The binding site on this bacterial phenolic acid decarboxylase mixes aromatic rings, acidic and basic side chains, and exposed backbone, largely along β-strands. An antibody must cover the nonpolar surface without burying polar groups that lack a partner.

Target sequence: MLNTILGARLSWHFANGWVFEPAIVGPDIVDYTLKAGPHAGRHAIQHFYYQRVAPGVETTVWYEESGALVHITWYLETQTVHRFAALPAWLAEDMTVYKGDNQDPAFIEKIKKLISQRQDYPRHILNDEGYFKVI

Starting antibody Fv: VH: QITLKESGPTLVKPTQTLTLTCTVSGFSLTKYHVHWIRQPPGKALEWLGVIIDKGRKMYNAAFMSRLTITKDNSKNQVVLTMNNMDPVDTATYYCARENVNENALDYWGQGTLVTVSS VL: DIQMTQSPSSLSASVGDRVTITCKASQDVHHLLAWYQQKPGKAPKLLIYDASNRYTGVPDRFSGSGYGTDFTFTISSLQPEDIATYFCQQVLMPPFTFGQGTKLEIK

Computed backbone of the complex, before any changes:
């Protein structure tokens, strides 16, 4: 678990201009809002799998409601992250459909409909780095 | 002793490419981020970009089409390249170190004035 | 981009005066604001980080306060060596923009 930042509110900045405000609110729980990007305004709560791979180097991995797989490697000493994410093709084609709250049942039903109607393959890979600041 | 020092040409002609080198001492480029900032004479500081611990870069979108920042950890050097220089690019150019624990630029180079004119 | 607006653009004060400079961000930057001093012909020096924390070696007459969008920098008793231009910088997101500066002179 990410004890060093547990309960802290963060700002994540990726090279593609996306900005998140995540918080690690439990041993396997991240709560985030997207502040910049095509789907800005998005809110989500996600349950992650955790592993410490080296001192100050930790991983969190989760599936999102779209079926996207997100892997974050945290470099705590330098406050940087590496993101590997696999996005469904339909999501990568139009990220604006992902604006919403995964705690909202209406939004979840919209996403389920997109999953059943749209093409998942080939997945779009985000393989990039960012940095974070404690806010 | 932590230091940063900018070096490169002080006079550049319009349309030419500027290359500046920031040589650092007393800290590792694998642990600290290095920013480039410029200051036109008598004007505000303008943030240009940053290079982070794995060589990833963030650029100010206003300069992104003609700006490149690279580093060589073994030489303790960070290099700024700016294409297609114009007289409005006349400024003092600084490199500065970010300390992530302080969310600030805690050490700056002395700066180097670059004049762009015919 | 987050715009940083400083007030005043310049001021003159006497030695011993309390000097106040403000910085306003166009959007919430939380505590992620730094203050720098730049003496004529010199590089900027860090004075205040995270809105209110004095950097190592900075005299205690320098202080900062604020959160969100409205920030204040104060010199409690102006000294002759404080002649400089003072800049704020937001450090939340790129471009990490600076205020336009406040030029401080001694009467």
């Amino acid at each position: 678990m990410l004890n060093t930042i547990l309960g802290a509110r963060l700002s994540w900045h990726f090279a593609n201009g996306w900005v998140f405000e995540p918080a690690i609110v439990g041993p396997d729980i991240v709560d985030y809002t997207l502040k910049a990007g095509p789907h800005a305004g998005r809110h989500a709560i996600q349950h992650f799998y955790y592993q410490r791979v080296a001192p100050g180097v930790e991983t969190t991995v989760w599936y999102e409601e779209s079926g996207a797989l997100v892997h974050i490697t945290w470099y705590l000493e330098t406050q940087t992250v590496h993101r590997f994410a696999a996005l469904p093709a339909w999501l990568a084609e139009d990220m604006t459909v992902y604006k919403g709250d995964n705690q909202d049942p209406a939004f979840i039903e919209k996403i389920k409909k997109l999953i059943s109607q749209r093409q998942d393959y080939p997945r779009h890979i985000l393989n990039d780095e960012g940095y974070f600041k404690v806010i | 002793q932590i230091t940063l020092k900018e070096s490169g040409p002080t006079l550049v002609k319009p349309t030419q490419t500027l290359t500046l080198t920031c040589t650092v001492s007393g800290f590792s480029l694998t642990k600290y981020h290095v920013h480039w900032i410029r200051q036109p004479p008598g004007k505000a500081l303008e943030w240009l970009g940053v290079i982070i611990d794995k060589g990833r870069k963030m650029y100010n979108a206003a300069f992104m089409s003609r700006l490149t920042i690279t580093k060589d950890n073994s030489k303790n050097q960070v290099v700024l390249t700016m294409n297609n220089m114009d007289p409005v690019d006349t400024a003092t150019y600084y490199c500065a170190r970010e300390n992530v624990n302080e969310n600030a630029l805690d050490y700056w180079g002395q700066g180097t004035l670059v004049t762009v004119s015919s | 981009d987050i715009q940083m607006t400083q007030s005043p653009s310049s001021l003159s004060a006497s030695v011993g005066d309390r000097v106040t400079i403000t910085c306003k961000a166009s959007q919430d930057v939380h505590h992620l604001l730094a203050w720098y001093q730049q003496k004529p012909g010199k590089a900027p020096k860090l004075l205040i980080y995270d809105a209110s924390n004095r950097y190592t070696g900075v005299p205690d007459r320098f202080s900062g306060s604020g959160y969100g969008t409205d920030f204040t920098f104060t010199i409690s008793s102006l000294q002759p060596e404080d002649i400089a231009t003072y800049f704020c910088q937001q450090v939340l997101m790129p471009p990490f923009t600076f205020g336009q500066g406040t030029k401080l002179e001694i009467k």

Numbering is sequential along each chain. All structures and binding effects are computed estimates that await experimental confirmation.

## Mutant 1

The light-chain substitutions are H to M at position 31 and F to V at position 96. H31 hydrogen-bonds to the target's V134 backbone and touches I135, while F96 rests against target Y131. With both changes, the binder is predicted to grip worse. No reliable pose emerges, and the starting design stays.

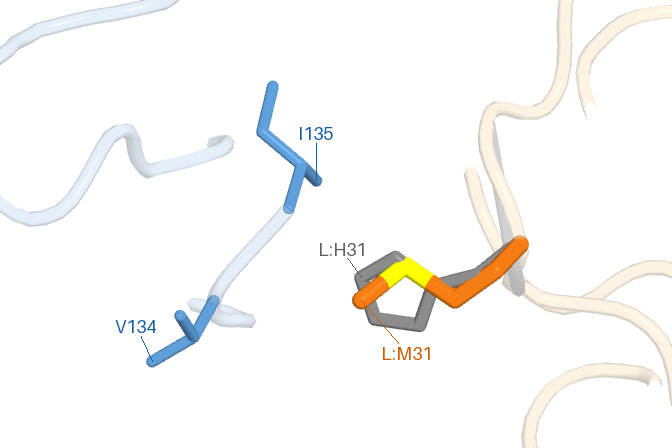
Light-chain H to M at position 31, overlaid on the earlier pose, with the old side chain gray, the new orange, and target V134 and I135 blue. In every panel, a dashed line is a polar contact in that particular model; only those that persist from model to model count as bonds in the text.

## Mutant 2

Heavy-chain K to E at position 54 and K to P at position 57 accompany light-chain V to A at position 91. Neither lysine has a steady target contact; the V91 backbone hydrogen-bonds to target K133. Benchmarked against the starting design, this mutant ranks lower for predicted binding. Its pose is uncertain, leaving the cause unresolved.

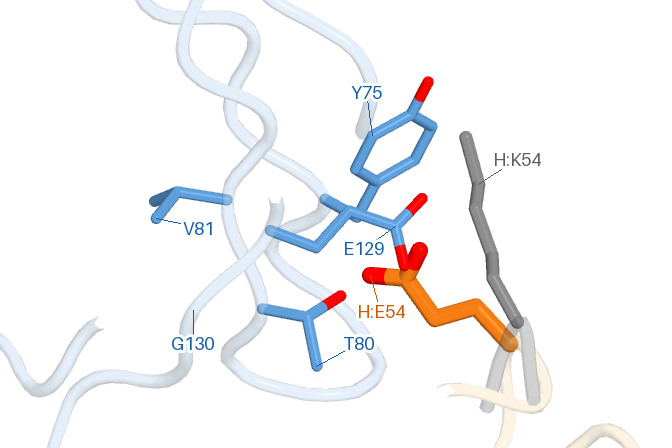
Heavy-chain K to E at position 54, overlaid on the earlier pose near target Y75 and E129.

## Mutant 3

Light-chain H to L at position 31 alone replaces the partner of target V134 and I135. One would expect this mutant to bind more weakly than the starting design. No dependable pose is available, but leucine's inability to form the side-chain hydrogen bond is a plausible reason.

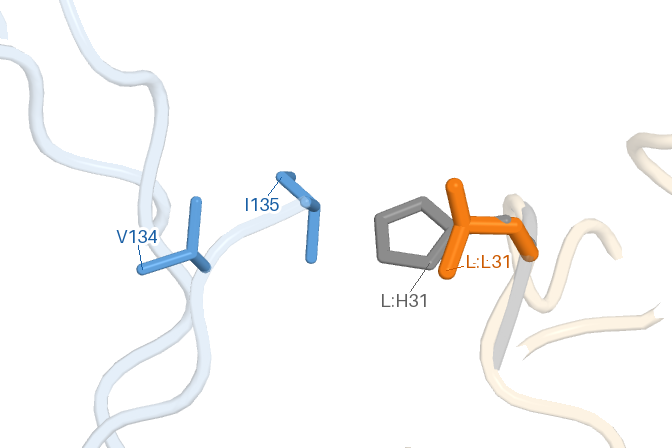
Light-chain H to L at position 31, overlaid on the earlier pose near target V134 and I135.

## Mutant 4

Heavy-chain N to I at position 103 joins light-chain P to L at position 94. N103 grazes target K133, and P94 lies against target Y131. For this mutant, we'd expect weaker binding than the starting design's. Its placement is unclear, and either substitution could be responsible.

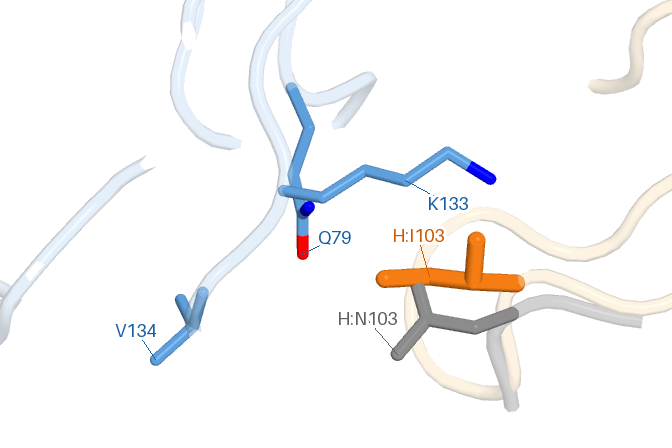
Heavy-chain N to I at position 103, overlaid on the earlier pose near target Q79, K133 and V134.

## Mutant 5

Light-chain V to M at position 91 alters a residue whose backbone bonds to target K133. The computed verdict is a large gain, making this the best design so far. M91 only brushes K133, and light-chain H30 loses its hydrogen bond to target E21, so the contacts do not explain the gain.

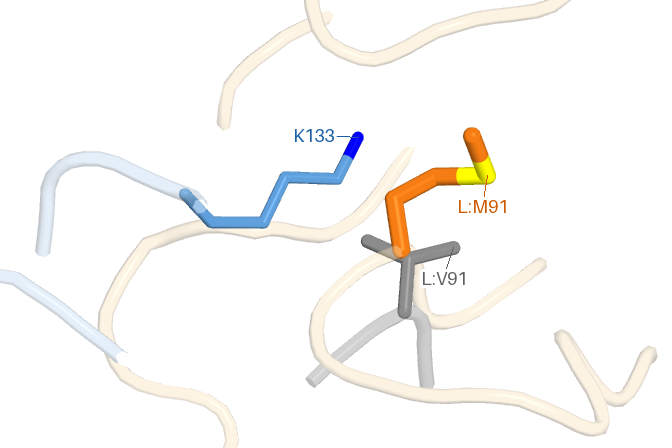
Light-chain V to M at position 91, beside target K133.

## Mutant 6

Light-chain M to D at position 91 puts an acid where methionine skims target K133. The predicted verdict is greatly reduced binding, so M91 stays. The pose is unresolved; a carboxylate may be costly to desolvate here despite the nearby lysine.

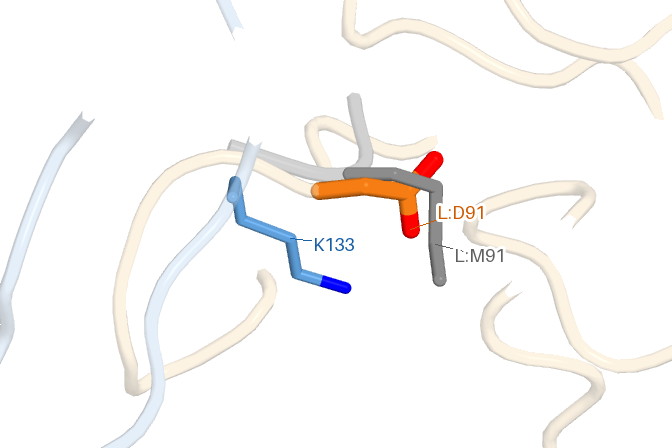
Light-chain M to D at position 91, beside target K133.

## Mutant 7

Heavy-chain V to N at position 100 accompanies light-chain H to Y at position 30 and M to D at position 91. The old residues touch target T78 and Q79, I135, and (lightly) K133, respectively. With these changes, the modelled binder grips far worse than mutant 5. Yet N100 hydrogen-bonds to the target's E77 backbone, Y30 to E21, and the D91 backbone to K133. Given mutant 6, aspartate alone could explain the loss.

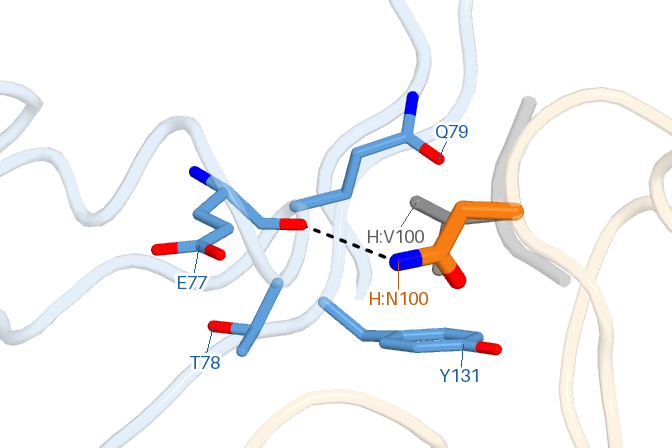
Heavy-chain V to N at position 100, near target E77, T78 and Q79.

## Mutant 8

Heavy-chain K to L at position 31 joins light-chain L to S at position 32 and M to H at position 93. K31 forms a salt bridge with target E77; L32 and M93 contact target K133 and H13, respectively. Against the best design so far, this mutant ranks far lower for predicted binding. No pose is trustworthy, though lost charge pairing and packing may both contribute.

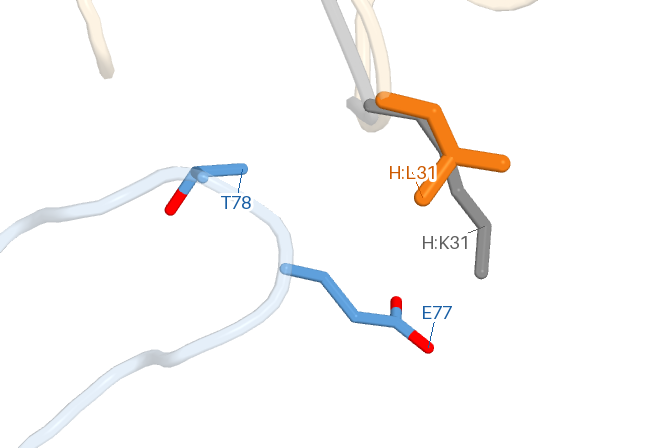
Heavy-chain K to L at position 31, overlaid on the earlier pose near target E77 and T78.

## Mutant 9

Light-chain L to F at position 32 enlarges a side chain lying against target K133. One would expect much weaker binding than with mutant 5. F32 keeps that contact and others appear elsewhere, but light-chain H31 loses its bond to target V134. The ring may displace its neighbor.

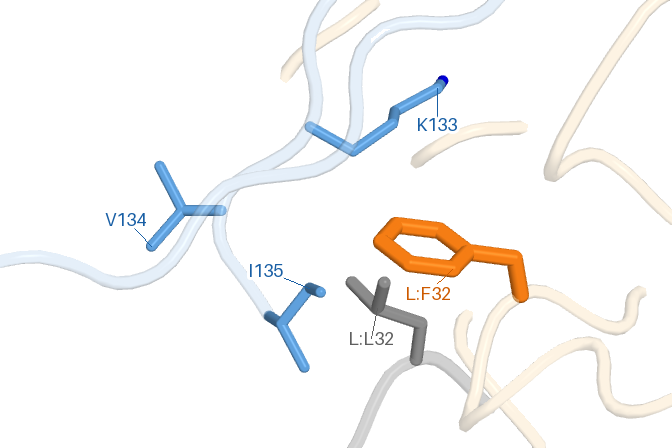
Light-chain L to F at position 32, near target K133, V134 and I135.

## Mutant 10

Light-chain H to V at position 31 replaces the histidine contacting target V134 and I135. Here we'd expect binding far weaker than that of the best design so far. Valine makes no lasting target contact, suggesting that histidine's reach and hydrogen bonding matter.

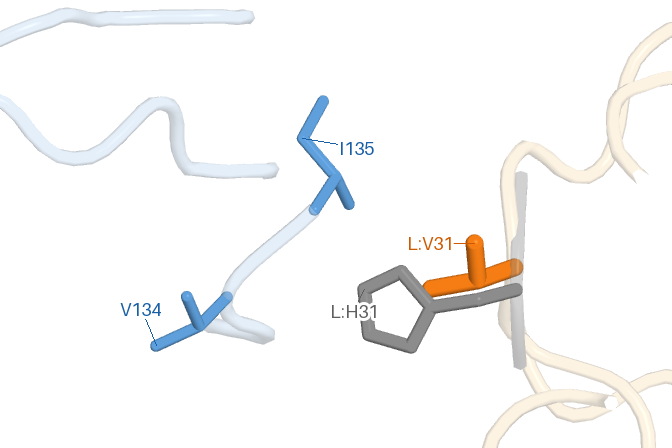
Light-chain H to V at position 31, near target V134 and I135.

## Mutant 11

The heavy-chain substitutions are R to S at position 56 and M to F at position 58. R56 salt-bridges target E129 and hydrogen-bonds to T80; M58 touches target Y131. The prediction is a large gain over mutant 5, and both are carried forward. S56 hydrogen-bonds to E129, F58 spans target H13, F14, A15 and Y131, and heavy-chain D53 gains a bond to target T78. Broader aromatic packing may outweigh the lost salt bridge, although neither substitution is tested alone.

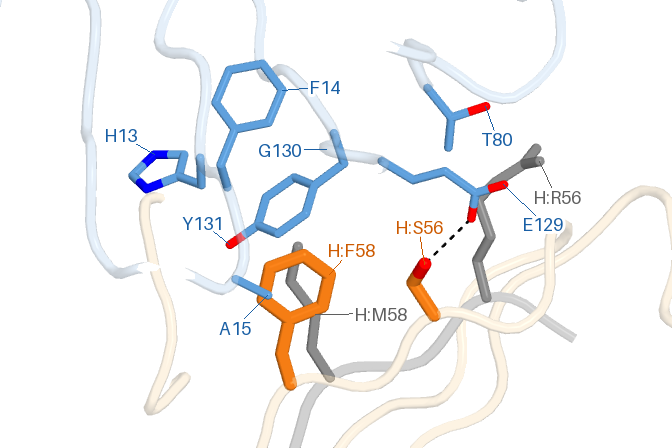
Heavy-chain M to F at position 58 and R to S at position 56, near target H13, F14, A15, E129 and Y131.

## Mutant 12

Heavy-chain V to H at position 100 and N to D at position 103 accompany light-chain F to Y at position 96. V100 contacts target T78 and Q79, N103 grazes Q79 and K133, and F96 meets Y131. The computed verdict is sharply reduced binding relative to mutant 11. H100 bonds to the target's E77 backbone, D103 salt-bridges K133, and Y96 bonds to Y131. However, heavy-chain H33 loses its hydrogen bond to target T78 and heavy-chain D53 its packing there, which may outweigh these additions.

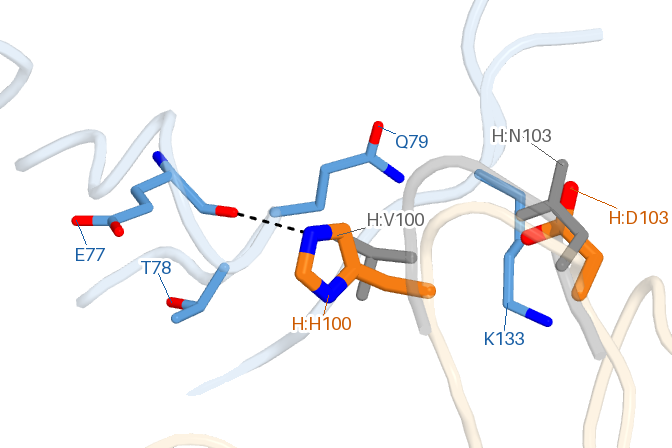
Heavy-chain V to H at position 100 and N to D at position 103, near target E77, T78, Q79 and K133.

## Mutant 13

The heavy-chain substitutions are I to L at position 52, D to A at position 53, and K to R at position 54. I52 skims target T80, E129 and G130, D53 hydrogen-bonds to T78 and T80, and K54 now touches Y75 and E129. With these changes, the binder is predicted to grip better than mutant 11, and all three are kept. L52 meets target Y131, A53 retains packing against T78, and R54 hydrogen-bonds to Y75 and salt-bridges E129. Removing an acid and pairing arginine with E129 plausibly helps, but the contributions cannot be separated.

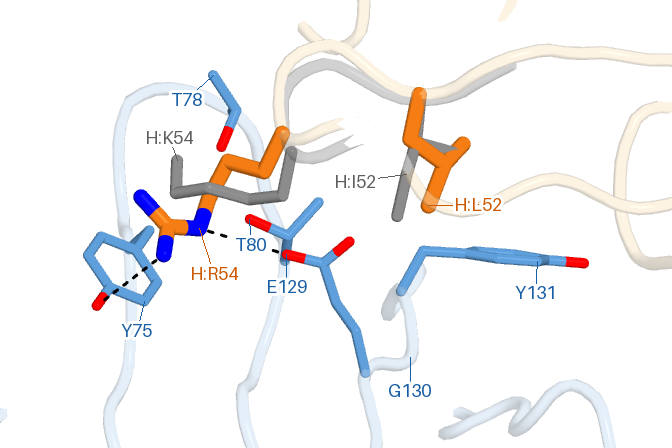
Heavy-chain K to R at position 54 and I to L at position 52, near target Y75, E129 and Y131.

## Mutant 14

Heavy-chain N to Q at position 103 lengthens a side chain now hydrogen-bonded to target K133. Benchmarked against mutant 13, it ranks lower for predicted binding. Q103 bonds to the target's V134 backbone instead, and light-chain L92 loses its backbone bond to target Y131. The extra length may shift the interface.

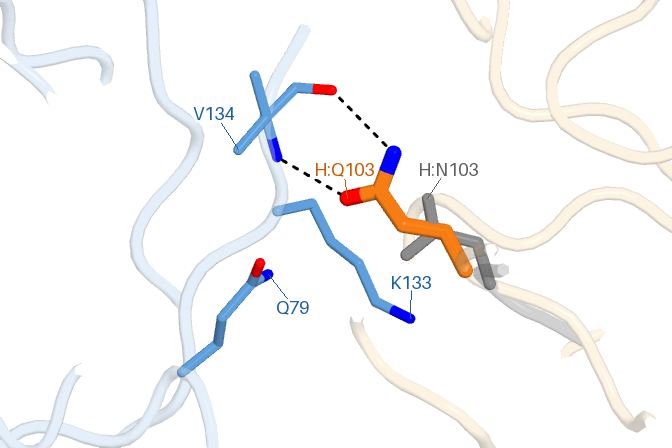
Heavy-chain N to Q at position 103, near target Q79, K133 and V134.

## Mutant 15

Heavy-chain V to N at position 100 and N to E at position 103 replace partners of target T78, Q79 and K133. One would expect weaker binding than with the best design so far. N100 bonds to the target's T78 backbone, while E103 bonds to Q79 and salt-bridges K133. Light-chain L92 again loses its bond to target Y131, and the new polar contacts may not repay their desolvation cost.

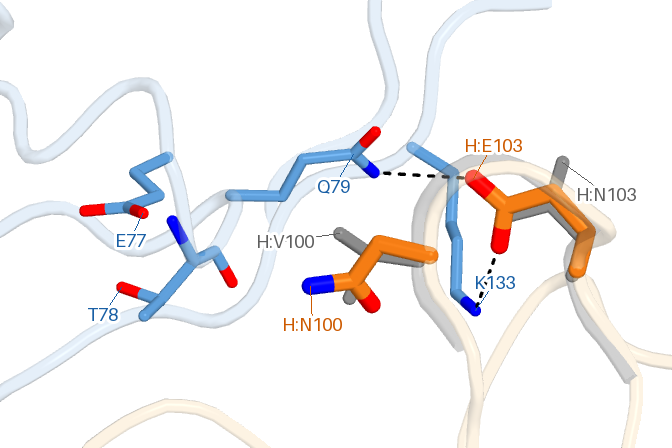
Heavy-chain V to N at position 100 and N to E at position 103, near target T78, Q79 and K133.

## Final design and site preferences

Mutant 13 is the overall best, with a confidently modelled interface and far stronger predicted binding than the start. It carries light-chain M91 and heavy-chain L52, A53, R54, S56 and F58.

Final sequence: VH: QITLKESGPTLVKPTQTLTLTCTVSGFSLTKYHVHWIRQPPGKALEWLGVILARGSKFYNAAFMSRLTITKDNSKNQVVLTMNNMDPVDTATYYCARENVNENALDYWGQGTLVTVSS VL: DIQMTQSPSSLSASVGDRVTITCKASQDVHHLLAWYQQKPGKAPKLLIYDASNRYTGVPDRFSGSGYGTDFTFTISSLQPEDIATYFCQQMLMPPFTFGQGTKLEIK

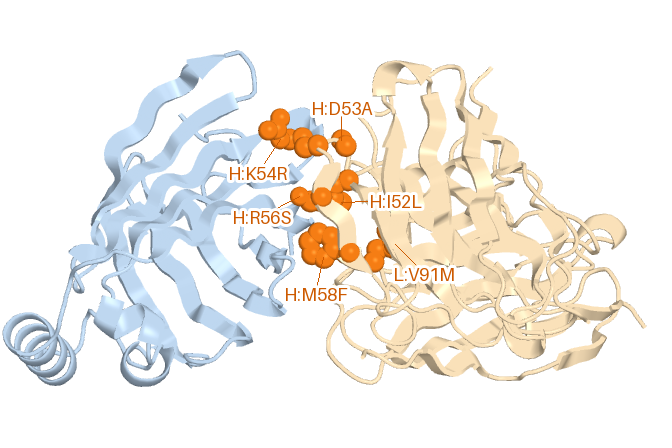
The final complex, with the target pale blue, the binder pale orange, and side chains differing from the start as orange spheres.

The predictions favor nonpolar cover around target H13 and Y131, supplied by heavy-chain L52 and F58 and light-chain M93, P94 and F96. Target charges are met by heavy-chain K31 at E77, R54 and S56 at E129, and E98 and a short, neutral N103 at K133. They also favor light-chain methionine at position 91 and retaining the histidines that bond to target backbone, light-chain H31 and, less directly tested, heavy-chain H33.

They disfavor light-chain substitutions that put an aliphatic residue at position 31, phenylalanine at 32 or aspartate at 91. Polar replacements for heavy-chain V100 also fare poorly, though only tested in combination. Extra hydrogen bonds or salt bridges do not by themselves improve predicted binding, particularly when existing backbone bonds are lost.